The target was ubiquinone biosynthesis O-methyltransferase from Mycobacteriales.

Target sequence: MLEDLGVGAGWNCLEVGAGVGSLVEWMAGRGASVLAVDIDTRFIEPLASDRVEIRRVDIRSDDLPASQFDLVHARLVLEHLAERRQIVRRLVDTLRPGGWLMIEDYDWSSFGFDGTNPQLDRAAEAIIAFMQQAGYDPGYGRRVFDDLTAAGLTDIRGDGRARIIDSHSPGFDFYRLTFESIRDAVVQAGLLAADDADAASAGLRTDVRLFTPMMVAAIGRRESR

Starting minibinder sequence: MTEEEREEIKEELQEAYEMSMHLIEIPDPGTDDEELKEEFDDALDLLEELLDKYLEELEEDDE

Here is the predicted structure of the unmutated complex.
């Protein structure tokens, strides 16, 4: 998607919520100048270079440069921010005319197990409900296109990717440990009975298949004139 | 192991780590509650250690 746009030397790029910084490295490696912003910069500070400036910014409220970027990218940021529609409009304002905004966020409708363990199914449903109670939009990857349209962007398009993994896949331990980290909060929220949480933990130690949420990439262009 | 297989494993590990980060933030997104803040930091450290461990193991399998 981004390669087709010609990202490279002479481009000014903004990375919002840079997280582990993988796109920052890609953009800088192609010769772009990158401003990487996050409220917590600990993980991206090592990426600072002649091409990469790191800045601690709360995108909900802090000022950002107006009309300066050829590309603005945010990955796994808007789904968990209640202000997401307003933030999309603020990010569009940072684009130069003809610049691109790309949002990557999950559509959790694909998330779940293979239906062989009812306790895992209940836990998956409880996680979605827990996200919703916290103000996350678990379907934002499906809805972000409307926000791009409402912000006046054109040439809107997207793609999506998901994995089907099992208990022996390299990434599976992350999903299991995530559940262990949040399960007590989910129970405290009244979304999952404690016994069901125990059963789900036991189920995650068996041979099961998991359908990950879909990572949706949505892109749109600010009008040139 | 082929180079393509190695890169696919790295991508899967990074995607799983990102999903984990996305969810562990729910209970404690910058709270003033010291107990919840410590629980979040502990979970974050564990996930980072796990990612580093698997990425190192992937390099060690390289001939």
């Amino acid at each position: 998607m981004l390669e087709d746009l010609g990202v490279g030397a002479g481009w000014n790029c903004l990375e919002v919520g840079a997280g582990v910084g993988s796109l920052v490295e890609w953009m800088a490696g192609r010769g772009a100048s990158v401003l990487a912003v996050d409220i917590d910069t600990r993980f991206i500070e090592p990426l600072a270079s002649d091409r990469v400036e790191i800045r601690r910014v709360d995108i909900r409220s802090d000022d950002l440069p107006a009309s300066q970027f050829d590309l603005v990218h945010a990955r796994l940021v808007l789904e968990h921010l209640a202000e997401r529609r307003q933030i999309v409009r603020r990010l569009v304002d940072t684009l130069r005319p003809g610049g691109w905004l790309m949002i990557e966020d999950y559509d959790w409708s694909s998330f779940g197990f293979d239906g062989t363990n009812p306790q895992l199914d209940r836990a998956a449903e409880a996680i979605i409900a827990f996200m919703q109670q916290a103000g996350y939009d678990p379907g934002y990857g499906r809805r972000v296109f409307d926000d791009l349209t409402a912000a006046g962007l054109t040439d809107i398009r997207g793609d999506g990717r998901a994995r089907i993994i099992d208990s022996h896949s390299p990434g599976f331990d992350f999903y299991r440990l995530t559940f262990e980290s949040i399960r007590d909060a989910v129970v405290q929220a009244g979304l999952l009975a404690a016994d069901d949480a125990d059963a789900a933990s036991a189920g995650l130690r068996t041979d099961v298949r998991l359908f990950t949420p879909m990572m949706v990439a949505a892109i749109g262009r600010r009008e040139s004139r | 192991m082929t180079e393509e297989e190695r890169e696919e494993i790295k991508e899967e590990l990074q995607e799983a780590y990102e999903m984990s980060m996305h969810l562990i933030e729910i209970p404690d997104p910058g709270t003033d509650d010291e107990e919840l803040k410590e629980e979040f930091d502990d979970a974050l450290d564990l996930l980072e250690e796990l990612l580093d461990k698997y990425l190192e193991e992937l390099e060690e399998d390289d001939e």

All structures and binding effects described here were computed, not measured.

## Trial 1: Leu46

Tyrosine was put in place of binder Leu46, which rested against target Leu177. The resulting binder was predicted to engage the target more tightly than the starting design, and became the current lead. Tyr46 only grazed Leu177, but binder Leu47 now reached that residue, while binder Glu18 and Ile24 met target Val20 and Ser181. Although other contacts lapsed, the gain may have come from this resettling.

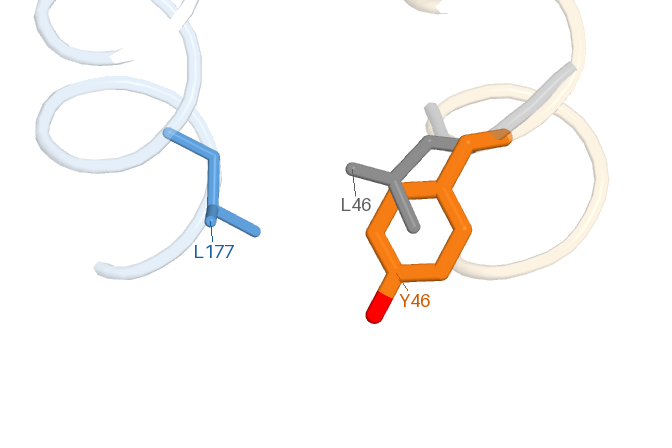
Tyrosine (orange) in place of binder Leu46 (gray), with target Leu177 (blue). Each close-up shows one of several predicted models, with close polar atoms joined by dashes; the discussion ignores those that don't recur across predictions.

## Trial 2: Met21 and Leu47

Isoleucine went in place of binder Met21, which brushed target Gly19, and phenylalanine in place of Leu47, which lay against target Phe174 and Leu177. Applied to the current lead, the pair was predicted to be neutral for binding and was not kept. Ile21 made no lasting contact. Phe47 added target Thr178, but losses elsewhere may have offset this.

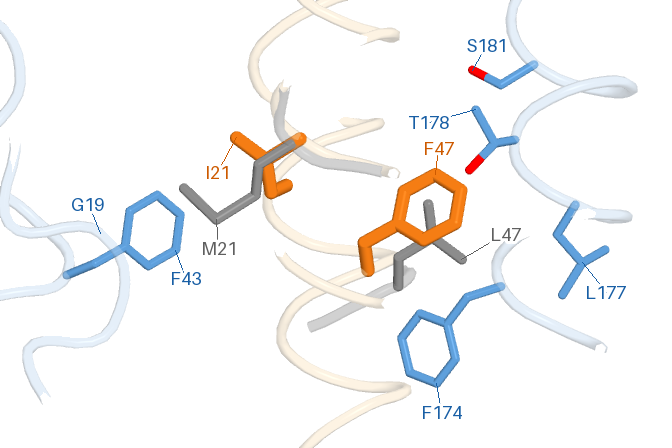
Isoleucine and phenylalanine in place of Met21 and Leu47, with target Gly19, Phe174, Leu177 and Thr178.

## Trial 3: Gln14 and His22

The binder received serine in place of Gln14, which touched target Val20, and tryptophan in place of His22, which hydrogen-bonded to target Glu79 and, through its backbone, Tyr136. These mutations yielded a far looser binder in the model and were dropped. Ser14 lost Val20, and Trp22 reached target Trp108 and Met131 but made neither hydrogen bond. Either the shortened side chain or the bulky indole could have been responsible.

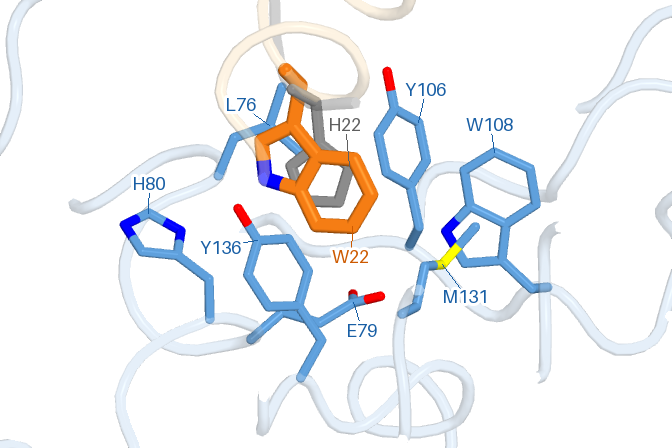
Tryptophan in place of His22, with target Glu79, Trp108, Met131 and Tyr136.

## Trial 4: Met19 and Asp45

Valine was tried in place of binder Met19, which nestled among target Tyr106, Trp108 and Tyr175, with tyrosine in place of Asp45, which had no steady partner. In silico, affinity was essentially unaltered, and the current lead stood. Val19 kept the same aromatic neighbours and Tyr45 stayed unengaged, suggesting that a smaller hydrophobic group sufficed at position 19.

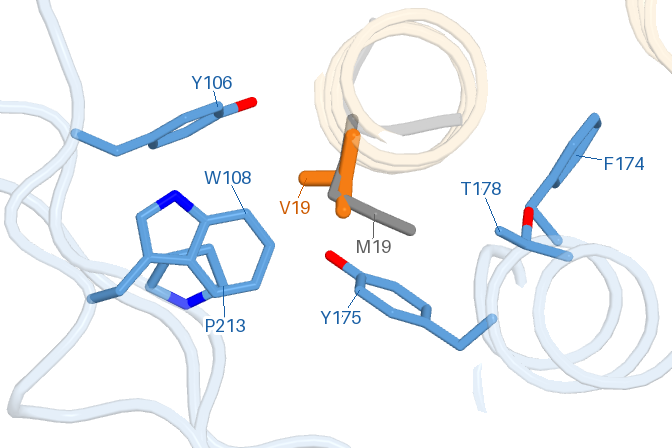
Valine in place of Met19, with target Tyr106, Trp108 and Tyr175.

## Trial 5: Leu13

Binder Leu13 lay against target Pro170. With phenylalanine in its place, predicted binding got much worse, and leucine was retained. The ring contacted target Gly171 and Phe174 instead, and hydrogen bonds vanished between binder Glu12 and the Gly171 backbone and between binder Tyr54 and target Asp173. The larger side chain probably pushed these polar partners out of alignment.

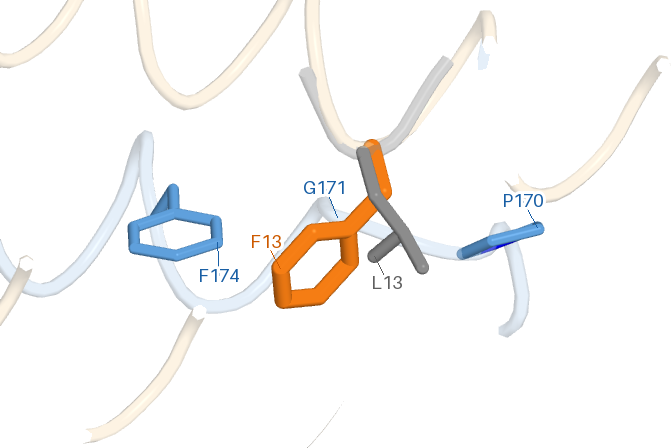
Phenylalanine in place of Leu13, with target Pro170, Gly171 and Phe174.

## Trial 6: Tyr17 and Leu23

Under evaluation were phenylalanine in place of binder Tyr17, which touched target Val20 and Phe174, and valine in place of Leu23, which touched target Trp108, Ile127, Met131 and Thr178. The variant was modelled as about as tight a binder as the current lead and was set aside. Val23 lost Ile127 and Met131 while Phe17 gained target Phe43, so the effects may have cancelled.

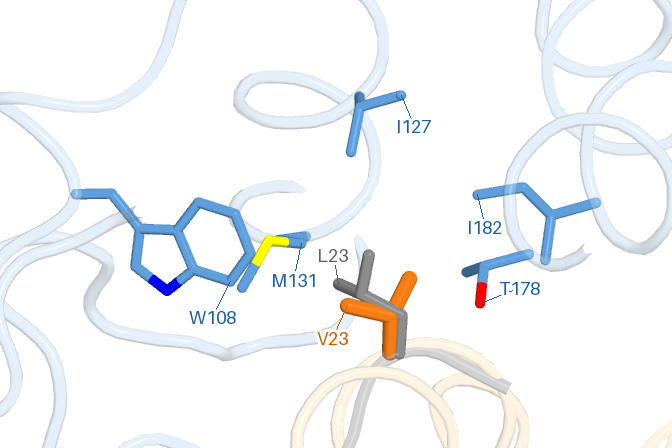
Valine in place of Leu23, with target Trp108, Ile127, Met131 and Thr178.

## Trial 7: Glu18 and Leu47

Glutamine went in place of binder Glu18, salt-bridged to target Arg75, and valine in place of Leu47, which adjoined target Phe174 and Leu177. The binder bearing both was predicted to engage the target far less tightly than the current lead and was discarded. Neutral Gln18 could not form the bridge, and short Val47 reached neither former partner. Both losses plausibly mattered.

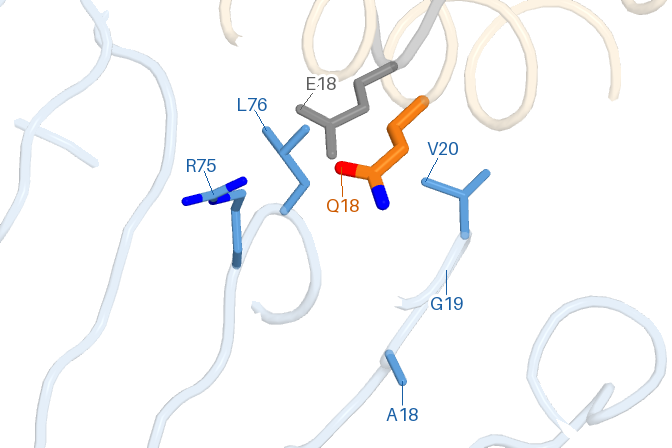
Glutamine in place of Glu18, with target Val20, Arg75 and Leu76.

## Trial 8: Glu12 and Met21

The binder took alanine in place of Glu12 and tryptophan in place of Met21. Glu12 had touched target Arg163 and Pro170 and hydrogen-bonded to the Gly171 backbone, whereas Met21 skimmed target Gly19. The pair was predicted to be severely detrimental to binding and was dropped. The variant could not be placed reliably on the target, leaving the lost hydrogen bond and the added bulk as conjectural causes.

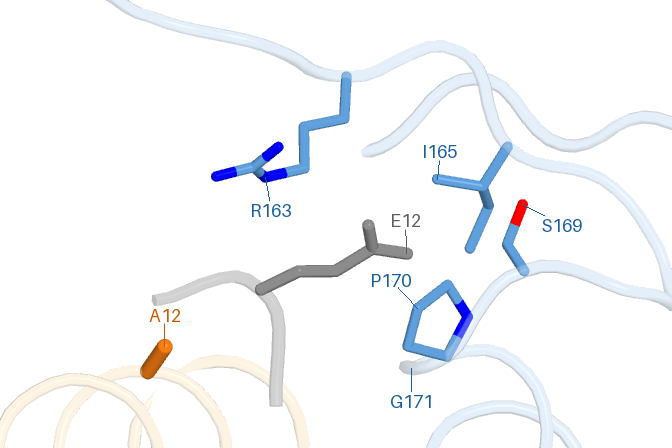
Alanine in place of Glu12, overlaid on the earlier pose, with target Arg163, Pro170 and Gly171.

## Trial 9: Glu11 and Glu12

Tryptophan was put in place of binder Glu11, salt-bridged to target Arg161, and lysine in place of Glu12, beside target Arg163. The mutations yielded a much looser predicted binder and were not kept. No dependable bound arrangement emerged, but removing acids and adding positive charge near arginines would be expected to turn attraction into repulsion.

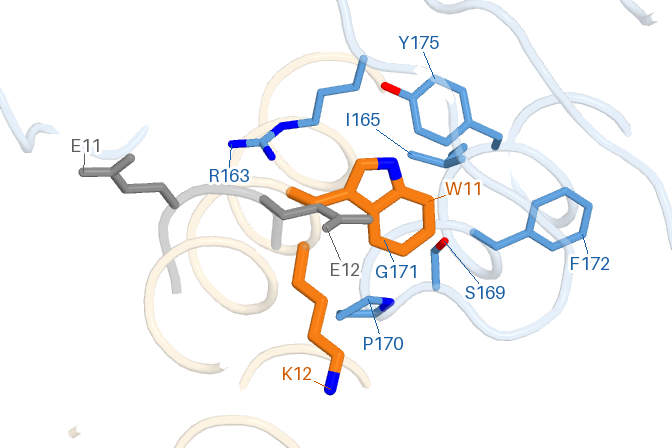
Tryptophan and lysine in place of Glu11 and Glu12, overlaid on the earlier pose, with target Arg163, Pro170 and Gly171.

## Trial 10: Glu18 and His22

Asparagine went in place of binder Glu18, the partner of target Arg75, and isoleucine in place of His22, the partner of target Glu79. Computed affinity fell sharply, and the current lead stood. The pose was too uncertain to show contacts, though asparagine's lack of charge and isoleucine's lack of a polar ring were both possible causes.

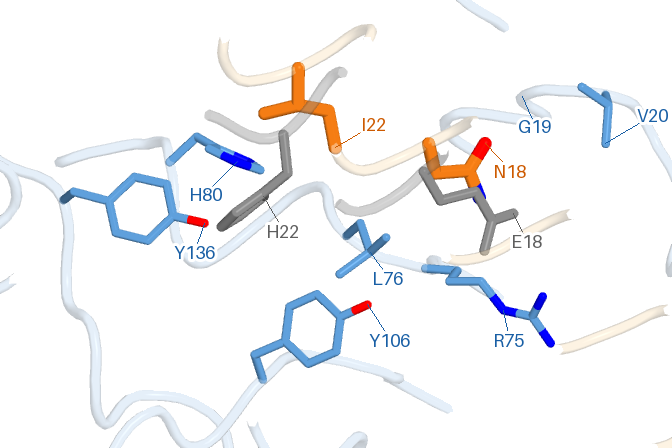
Asparagine and isoleucine in place of Glu18 and His22, with target Arg75, Leu76, Tyr106 and Tyr136.

## Trial 11: Leu51

Binder Leu51 leaned on target Phe174. With valine in its place, modelled binding worsened greatly, so leucine stayed. Val51 held no steady contact, and the hydrogen bond from binder Glu12 to target Gly171 disappeared. Leucine's extra reach apparently helped to seat the binder as a whole.

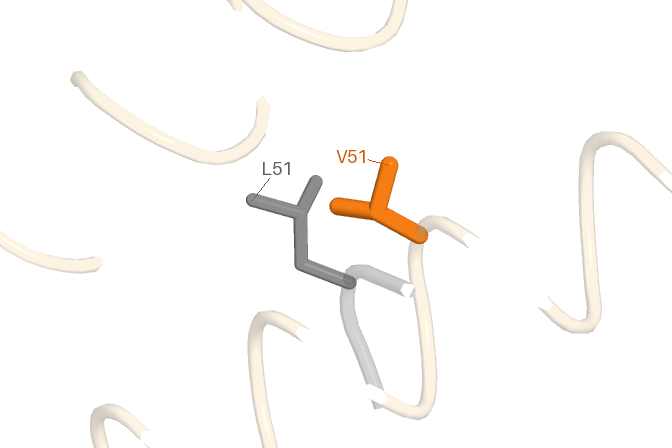
Valine in place of Leu51, with the old binder overlaid on the new pose and no target residue near enough to draw.

## Trial 12: Pro29 and Asp41

This trial evaluated valine in place of binder Pro29 and glutamate in place of Asp41, neither of which steadily touched the target. The result was a looser predicted binder than the current lead and was dropped. Val29 and Glu41 merely grazed target Ala134 and Arg42, which did not explain the decline.

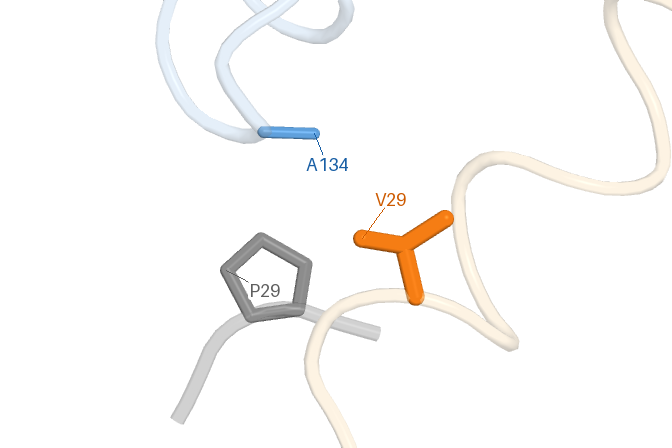
Valine in place of Pro29, with target Ala134 and the old binder overlaid on the new pose.

## Trial 13: Pro27 and Phe40

Phenylalanine went in place of binder Pro27, which scarcely reached target Ala134, and leucine in place of Phe40, which contacted target Ile182. The binder bearing both was predicted to engage the target more tightly and became the current lead. Leu40 kept its partner, while Phe27 settled among target Ile127, Phe130, Ile182, Ala185 and Val186. Covering this hydrophobic patch was a likely benefit, although neither mutation was tested alone.

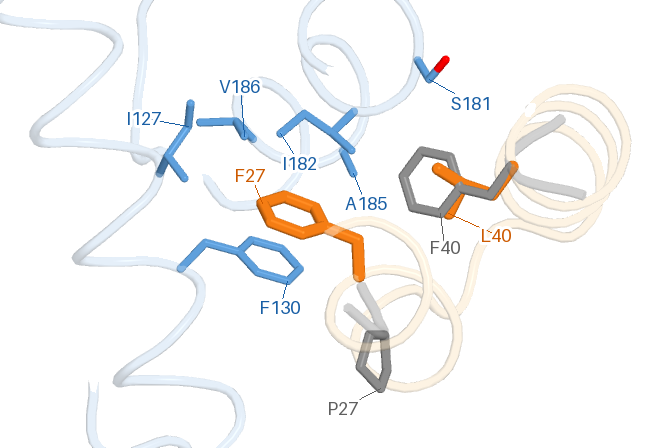
Phenylalanine and leucine in place of Pro27 and Phe40, with target Phe130, Ile182 and Val186 and the old binder overlaid on the new pose.

## Trial 14: Glu15 and Met19

Aspartate was tried in place of binder Glu15, salt-bridged to target Arg161 and Arg163, with valine in place of Met19, among target Tyr106, Trp108 and Tyr175. The pair was predicted to be neutral for binding and was not adopted. Asp15 preserved the bridges, and Val19 kept the aromatic contacts and added target Pro213. Chemical character seemed to matter more than length here.

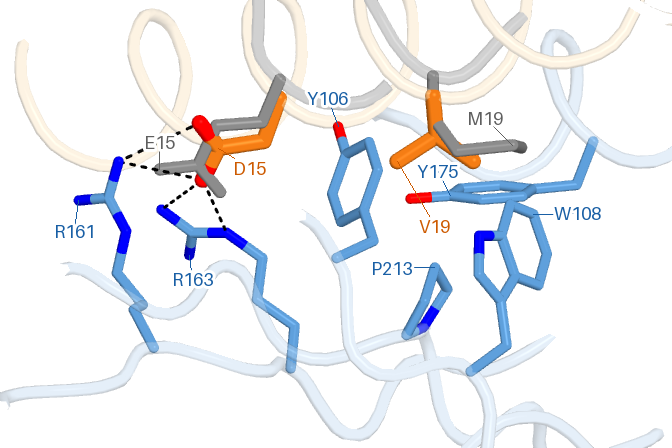
Aspartate and valine in place of Glu15 and Met19, with target Trp108, Arg161, Arg163 and Tyr175.

## Trial 15: Ile26

Binder Ile26 touched target Met131 and Tyr136. Valine in its place yielded a binder computed to be roughly equivalent to the current lead, which was retained. Val26 kept both partners and added target Phe130, so the missing methyl group appeared dispensable.

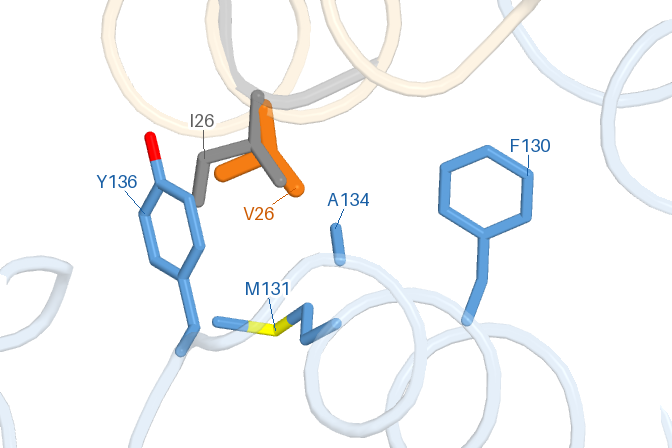
Valine in place of Ile26, with target Phe130, Met131 and Tyr136.

## Trial 16: Glu8 and Tyr17

Glutamine went in place of binder Glu8, which brushed target Arg163, and arginine in place of Tyr17, which rested on target Phe174. In silico, the pair lowered affinity and was discarded. Arg17 still met Phe174, but Gln8 was unengaged, and binder Glu11 and Glu12 lost their bonds to target Arg161 and Gly171. A less negative helix may have suited this arginine-bearing surface poorly.

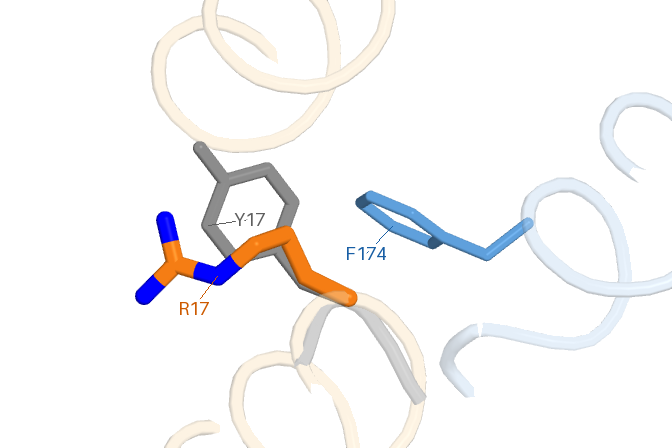
Arginine in place of Tyr17, with target Phe174.

## Trial 17: His22 and Ile26

The binder received phenylalanine in place of His22, hydrogen-bonded to target Glu79, and valine in place of Ile26, beside target Met131 and Tyr136. Predicted binding stayed about where it was, and the current lead stood. Val26 again added target Phe130. Phe22 gave up the hydrogen bond but gained target Trp108, Met131 and Tyr136, seemingly an even exchange.

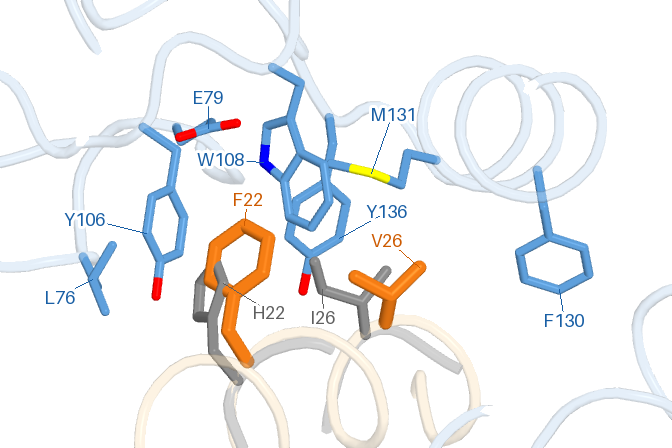
Phenylalanine and valine in place of His22 and Ile26, with target Glu79, Trp108, Phe130 and Met131.

## Trial 18: Ala16 and His22

The mutations evaluated were glycine in place of binder Ala16, which touched target Gly171, Phe174 and Tyr175, and phenylalanine in place of His22, which touched target Leu76, Glu79 and Tyr106. The result was a tighter predicted binder than the current lead, and both were kept. Gly16 only skimmed its neighbours, while Phe22 lay against target Glu79, His80, Tyr106, Trp108 and Met131. Since Phe22 had brought no gain alongside Val26, glycine may have let the helix seat differently, but it was never tested alone.

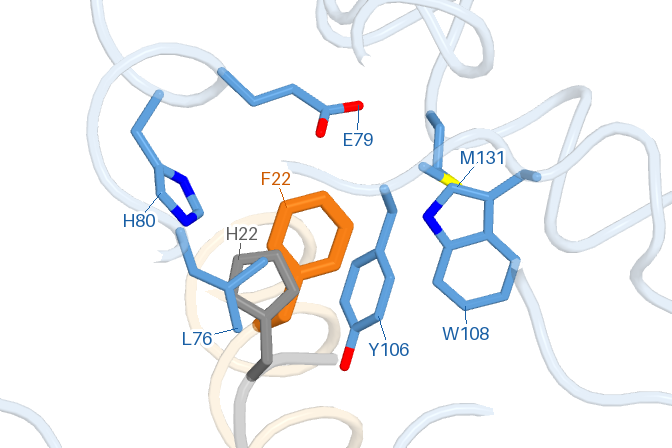
Phenylalanine in place of His22, with target Glu79, His80, Tyr106, Trp108 and Met131.

## What the predictions favored

The best design came from trial 18 and carried Gly16, Phe22, Phe27, Leu40 and Tyr46. It was predicted to bind far better than the start, with a confidently modelled interface.

Final sequence: MTEEEREEIKEELQEGYEMSMFLIEIFDPGTDDEELKEELDDALDYLEELLDKYLEELEEDDE

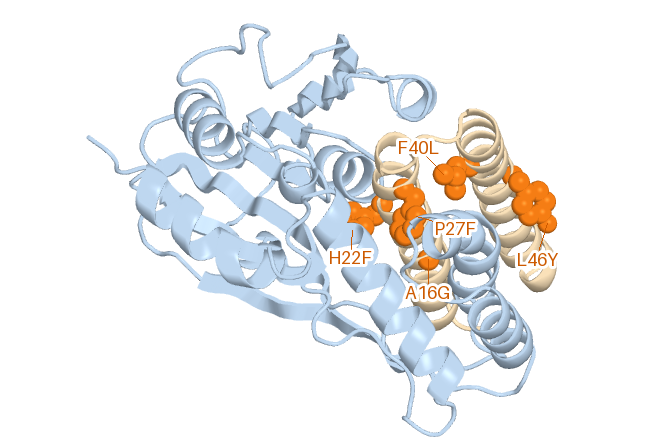
The final complex, with the target pale blue, the binder pale orange and the mutated side chains as orange spheres.

On the binder's first helix, the predictions favored acids at positions 12, 15 and 18, facing target Arg163 and Arg75. The hydrogen bond from binder Glu12 to target Gly171 was lost only in variants that fared worse. Hydrophobic side chains suited binder positions 19, 23 and 26, where valine was tolerated. Phenylalanine was favored at 27, together with Leu40, and at 22, together with Gly16. On the second helix, leucines 47, 50 and 51 and Tyr54 gathered around target Phe174, and Tyr46 seemed to help indirectly.

The clearest things to avoid were phenylalanine in place of binder Leu13 and valine in place of Leu51. Paired mutations also argued, less directly, against removing the acids at binder positions 12 and 18, against arginine at 17, and against tryptophan or isoleucine at 22.